The target is a bacterial HicA family toxin from a type II toxin-antitoxin system: MTRIEKLYAKLLDNPRASISFRDFEKLLKAFGFEHDRTKGSHKIWVHPDVPRPLPVQPSGKDAKPYQIREFLELVEEHGLYIGP

The starting design is a 93-residue minibinder: YFPRRKGPTKAQLRADIREVAATIARLHIIARQLSARAAELQDDLDNNGGLSPADRRRVQRRLRNVRGHIRHVLGEIVAYRVDLAELIAELNS

Predicted structure:
């Protein structure tokens, strides 16, 4: 819980900040997304309040900036909250 | 010899107190940053004459959602403060 709040605060301060793909996946989980399936290098995440799946894939060890931006937009658009 | 289980040690209680306090501090930072985001959305509504009716409704929806998130975070802070008080009481018992 404590690391996830720090990661989210970092992205709120600078949406272009670099975070690891593993940390991005922890953020998705903290906002209620669930990993649905893996298709090659793509991991497909779903949320009951989001009408479309969110496909993500790493760039090396890092999350892609446009996928982080898309996540932040989904949080606002669909009223998603951090934690449990 | 296998003594019956006991409650948390004082070292465990102190560690839990530190973690809950750190979580409260991070939630305050998040609430402040969400408030700044809400102010940006409100400014867009107040000062962007170029918003179509559909775009205005979308910004209004996002503002309501960000404000709801702020209320959620503030509620979490209150709940964690109760947890913190309980841990401190246990440490001092």
């Amino acid at each position: 819980m404590t690391r996830i709040e720090k990661l989210y605060a970092k992205l709120l301060d600078n949406p272009r900040a670099s975070i690891s793909f593993r940390d991005f996946e922890k953020l998705l989980k903290a906002f209620g997304f669930e990993h649905d399936r893996t298709k090659g290098s793509h991991k497909i995440w779903v949320h009951p309040d989001v009408p479309r799946p969110l496909p993500v894939q790493p760039s090396g060890k890092d999350a892609k900036p446009y996928q982080i931006r898309e996540f932040l937009e989904l949080v606002e658009e669909h009223g998603l909250y951090i934690g449990p | 010899y296998f003594p019956r289980r006991k409650g948390p040690t004082k070292a465990q209680l102190r560690a839990d107190i530190r973690e809950v306090a750190a979580t409260i501090a991070r939630l305050h930072i998040i609430a402040r940053q969400l408030s700044a985001r809400a102010a940006e959305l409100q400014d867009d509504l107040d000062n962007n004459g170029g918003l179509s009716p559909a775009d205005r409704r979308r910004v209004q929806r996002r503002l309501r959602n960000v404000r709801g998130h702020i209320r959620h975070v503030l509620g979490e802070i209150v709940a964690y403060r109760v947890d913190l008080a309980e841990l401190i009481a246990e440490l001092n018992s």

The site combines two regions of the target. Binder helix 1 lies along the N-terminal region, where the charged E5 and K6 lead into a largely nonpolar patch of Y8, A9 and L12. Binder helix 2 meets an acidic helix end, carrying the target's E76 and E77, and the following loop through G79, Y81 and I82.

Every structure and outcome described here is computed, not measured. Each trial is compared with the reference, the best design up to that point, beginning with the starting design.

## Trial 1: Q33L

What happens when Q33L puts a leucine into binder helix 1?

The modelled interface improves, and this variant becomes the reference. Glutamine hydrogen-bonds to the backbone of target A9 and rests against A9 and L12. Leucine gives up that bond but keeps both neighbours and reaches target D13. A nonpolar side chain probably suits this patch well enough to outweigh the contacts lost by binder R62, H69 and H72.

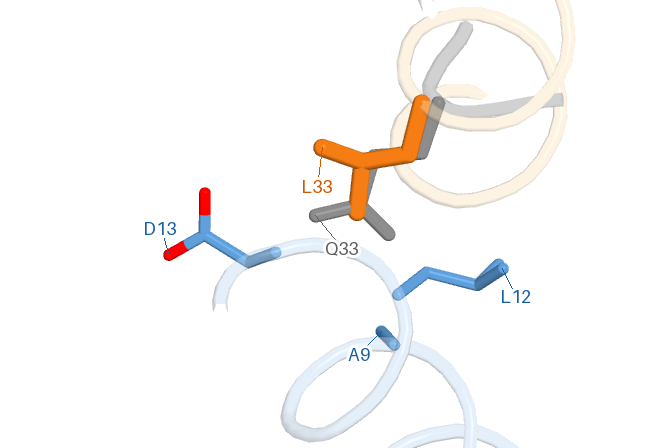
Q33L beside target A9, L12 and D13, with the old side chain gray, the new one orange and target residues blue. Only one of the repeated predictions is pictured each time, with dashes for its possible hydrogen bonds; a bond that most other predictions lack is treated as absent in the text.

## Trial 2: V66P

How does helix 2 of the binder respond to V66P?

The change is predicted to be strongly deleterious and is dropped. Valine sits against target E76, whereas the proline variant cannot be placed reliably on the target. Proline lacks the backbone NH needed for helical hydrogen bonding, so it likely distorts the helix.

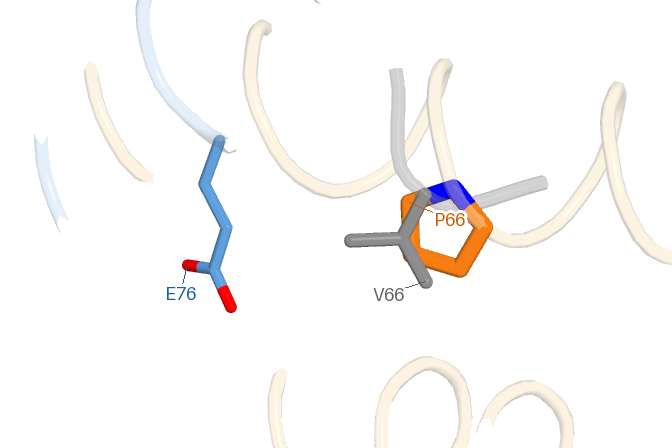
V66P near target E76, with the variant overlaid on the reference pose.

## Trial 3: I30F

What does the aromatic ring of I30F do in binder helix 1?

It brings a large predicted loss, so I30 stays. Isoleucine contacts target E5 and Y8; phenylalanine keeps Y8 but trades E5 for M1 and I82. Binder R26 also shifts from target T2 to M1, and binder L33 loses target L12. The ring may be too bulky to fit without disturbing its neighbours.

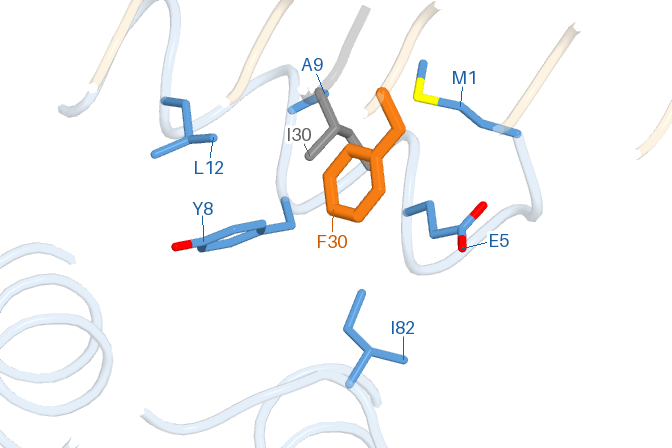
I30F among target M1, E5, Y8, A9, L12 and I82.

## Trial 4: N65Q

Does it matter that N65Q lengthens an amide side chain in binder helix 2?

Yes: the modelled interface deteriorates, and N65 is retained. Asparagine hydrogen-bonds to the backbone of target E76 and E77 and touches G79. Glutamine lies against E76 and G79 without those bonds, suggesting that its extra carbon misplaces the amide. Meanwhile, binder R62 gains a salt bridge to target E76, and binder R61 loses its bridge to target E77.

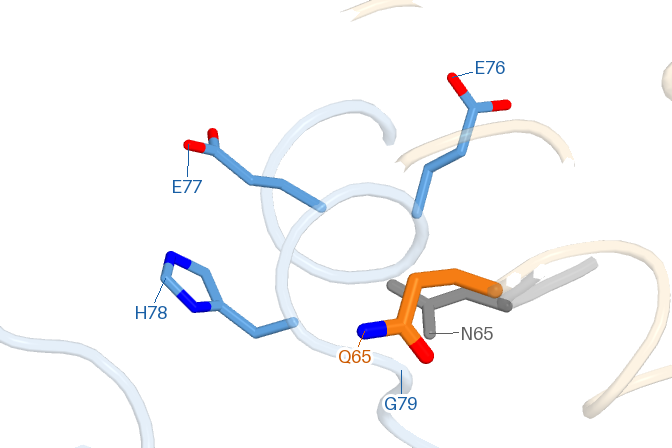
N65Q with target E76, E77, H78 and G79.

## Trial 5: E76M

The binder has its own E76, in helix 2. How does E76M fare?

It is predicted to be beneficial and is carried forward. The glutamate has no steady target contact, and methionine only grazes target E5 and I82. Elsewhere, binder L27 meets target E5 and binder R62 pairs with target E73, while binder R26 loses its hydrogen bond to target T2 and nears the positive K6. Removing a negative charge near target E5 may matter more than methionine's own light contacts.

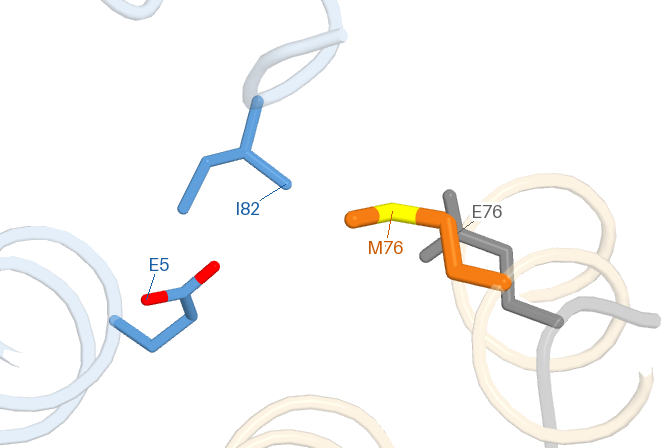
Binder E76M beside target E5 and I82.

## Trial 6: R26Y

What follows when R26Y exchanges a charge for a ring in binder helix 1?

The result is a predicted gain, and Y26 joins the reference. Arginine lies against target E5 and K6, close to the like charge of K6. Tyrosine keeps both contacts and adds target R3, which also forms a salt bridge with binder E19. Relief of repulsion and a broad ring surface are both plausible reasons.

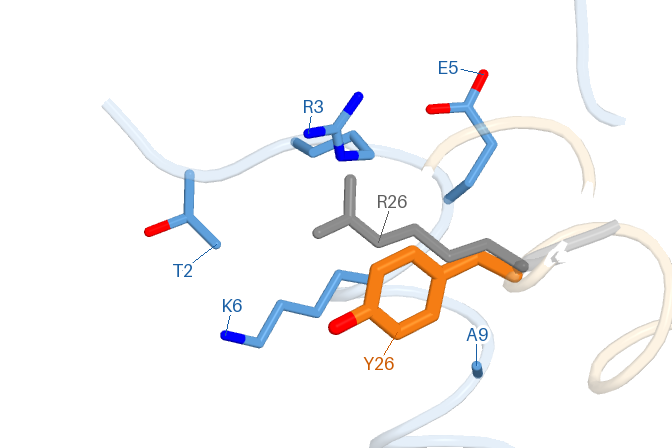
R26Y with target T2, R3, E5, K6 and A9.

## Trial 7: I30V

What is the effect of shortening binder residue 30 through I30V?

This change is predicted to be neutral, and the reference stands. Isoleucine now contacts target E5, Y8, A9 and L12, while valine reaches only Y8 and A9. Taken with I30F, this suggests that the position accepts a smaller branched side chain more readily than a larger ring.

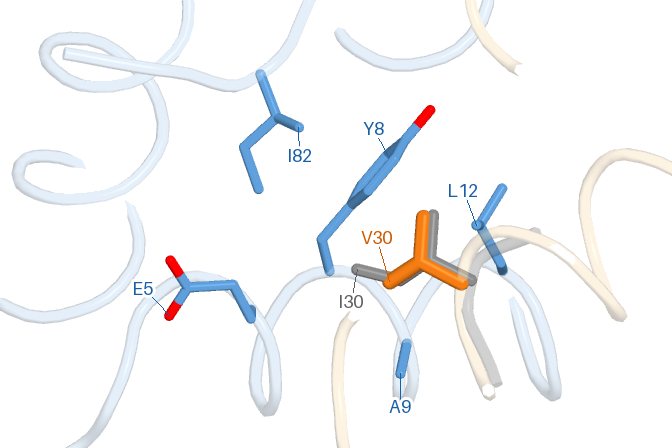
I30V among target E5, Y8, A9, L12 and I82.

## Trial 8: A22R

How does the design fare with A22R, a long, positive side chain in helix 1?

The modelled interface is about as good as before, so A22 remains. Alanine and arginine alike only brush target R3, suggesting a peripheral position. Binder I30 loses contact with target L12, at no evident cost.

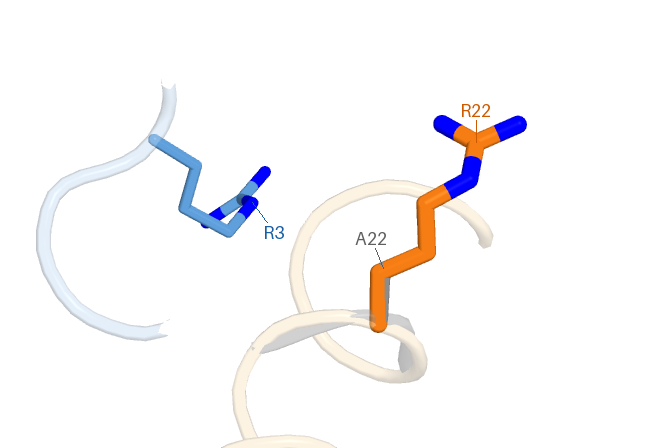
A22R next to target R3.

## Trial 9: I29M

Does I29M, which puts an unbranched side chain in binder helix 1, make a difference?

It is predicted to be harmless but no help, and is not kept. Either residue makes only glancing contact with target A9, so shape probably matters little here.

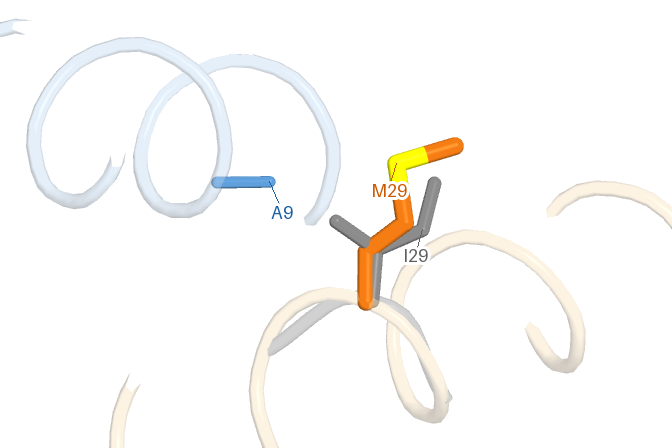
I29M next to target A9.

## Trial 10: E19R

What comes of reversing a charge in binder helix 1 with E19R?

There is no clear predicted gain or loss, and E19 stays. Its salt bridge with target R3 gives way to a backbone hydrogen bond to target T2. Binder T23 and Y26 also engage T2, while Y26 leaves R3 and binder R58 loses its bridge to target E77. These exchanges may roughly cancel.

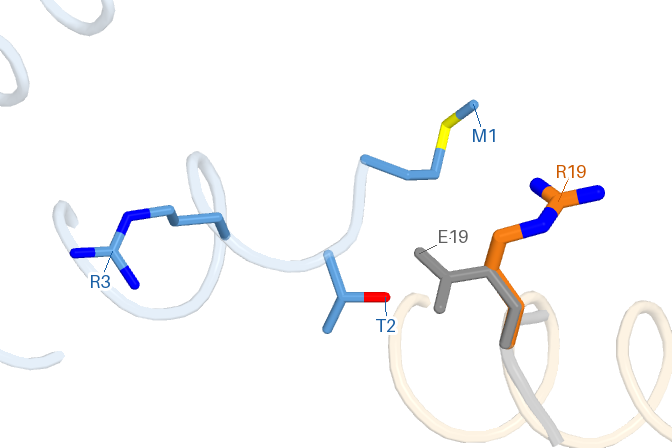
E19R with target M1, T2 and R3.

## Trial 11: R37E

Further along the same helix, what does the charge reversal R37E do?

It is predicted to be very harmful and is discarded. Arginine forms a salt bridge with target E76; with glutamate, no dependable binding arrangement emerges. Facing one acid with another probably turns attraction into repulsion.

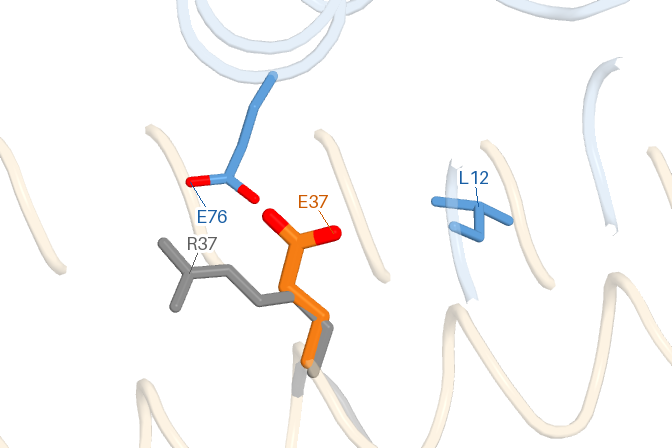
R37E near target L12 and E76, with the variant overlaid on the reference pose.

## Trial 12: E19Y

How does an aromatic residue at binder position 19, E19Y, compare?

The predicted effect is neutral, leaving the reference unchanged. Tyrosine rests against target R3 in place of glutamate's salt bridge. Rings can interact favourably with arginine, so one contact may substitute for the other.

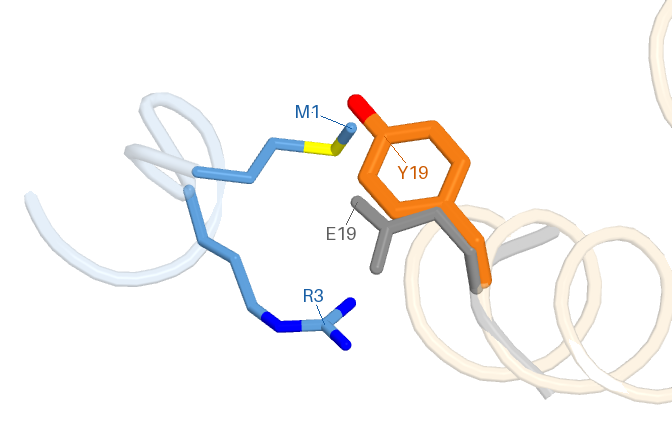
E19Y beside target M1 and R3.

## Trial 13: R37H

What happens when R37H gives binder position 37 a histidine?

A large predicted loss follows, and R37 is kept. The reference has a salt bridge to target E76, but this variant has no trustworthy placement. Histidine is shorter and mostly uncharged, so together with R37E it suggests that the position needs reach and positive charge, beyond simply avoiding an acid.

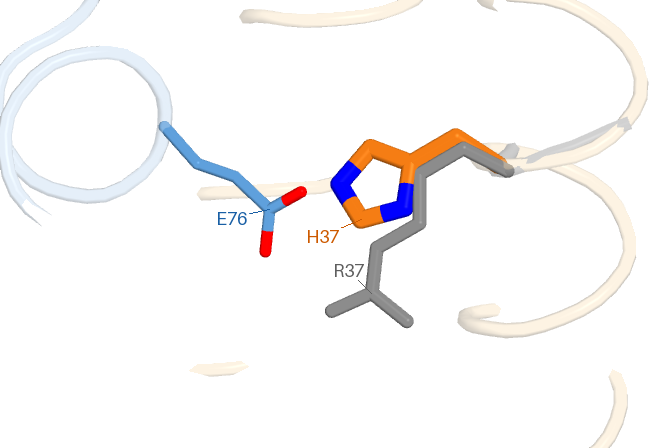
R37H near target E76, with the variant overlaid on the reference pose.

## Trial 14: L34H

How does binder helix 1 respond to L34H?

The modelled interface deteriorates sharply, so L34 remains. Leucine nestles against target L12, whereas the histidine variant's position is too uncertain to assign contacts. A polar ring is probably a poor partner for this nonpolar patch.

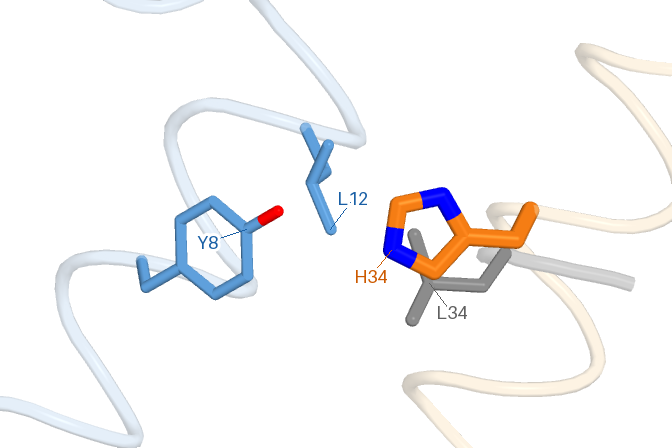
L34H with target Y8 and L12.

## Trial 15: E19D

What does a shorter acid, E19D, do in binder helix 1?

It is predicted to be neither helpful nor harmful and is not adopted. Aspartate preserves the salt bridge with target R3 and adds a backbone hydrogen bond to it. Since arginine and tyrosine fare similarly, that bridge seems dispensable.

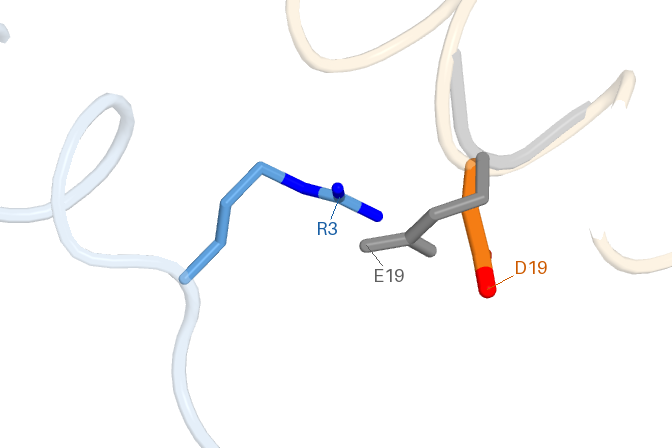
E19D next to target R3.

## Trial 16: I29A

Does removing most of a helix 1 side chain through I29A affect the binder?

The change is predicted to be neutral, and I29 stays. Alanine, like isoleucine, only skims target A9. As with I29M, the likely explanation is that this position lies at the rim of the interface.

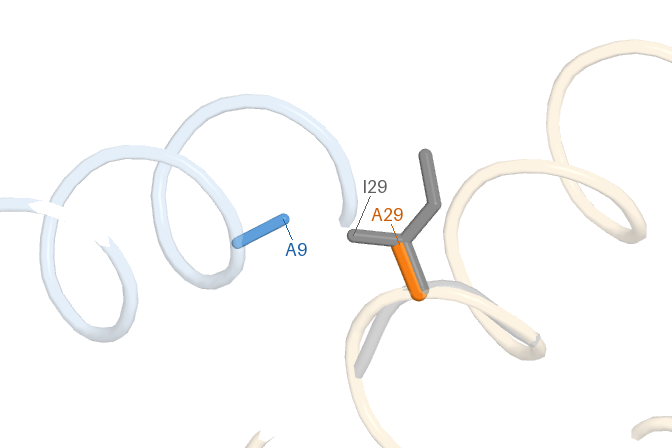
I29A beside target A9.

## The final design

The best design overall is Q33L+E76M+R26Y: YFPRRKGPTKAQLRADIREVAATIAYLHIIARLLSARAAELQDDLDNNGGLSPADRRRVQRRLRNVRGHIRHVLGMIVAYRVDLAELIAELNS

Its interface is predicted with confidence and ranks far above that of the starting design.

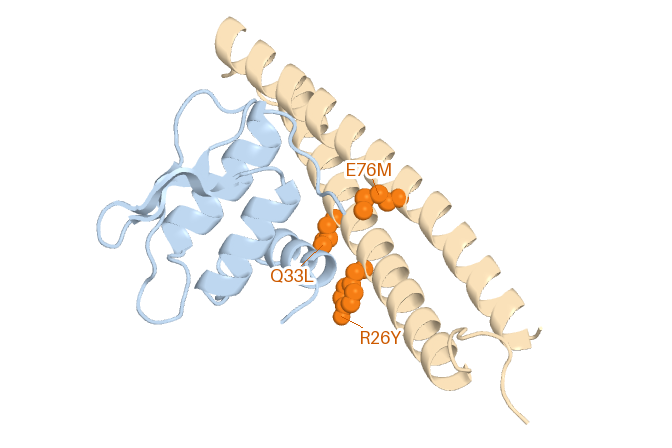
The final complex, with the target pale blue, the binder pale orange and the side chains of Q33L+E76M+R26Y as orange spheres.

## What the target wants

On binder helix 1, the predictions favor aliphatic side chains facing target Y8, A9 and L12: isoleucine or valine at 30, and leucine at 33 and 34. Tyrosine is preferred to arginine at binder 26, beside target R3 and K6, while binder 37 calls for arginine to pair with target E76.

On helix 2, they favor asparagine at 65 for bonding to the target's backbone, valine over proline at 66, and methionine over glutamate at 76. Binder R58, R61 and R62 meet the target's acidic patch, and binder H69 and H72 hold the loop beyond it, though no trial tests these directly.

Binder positions 19, 22 and 29 tolerate every change tried. The predictions argue against a bulky ring at 30, a polar ring at 34, an acid or histidine at 37, a longer amide at 65 and proline at 66.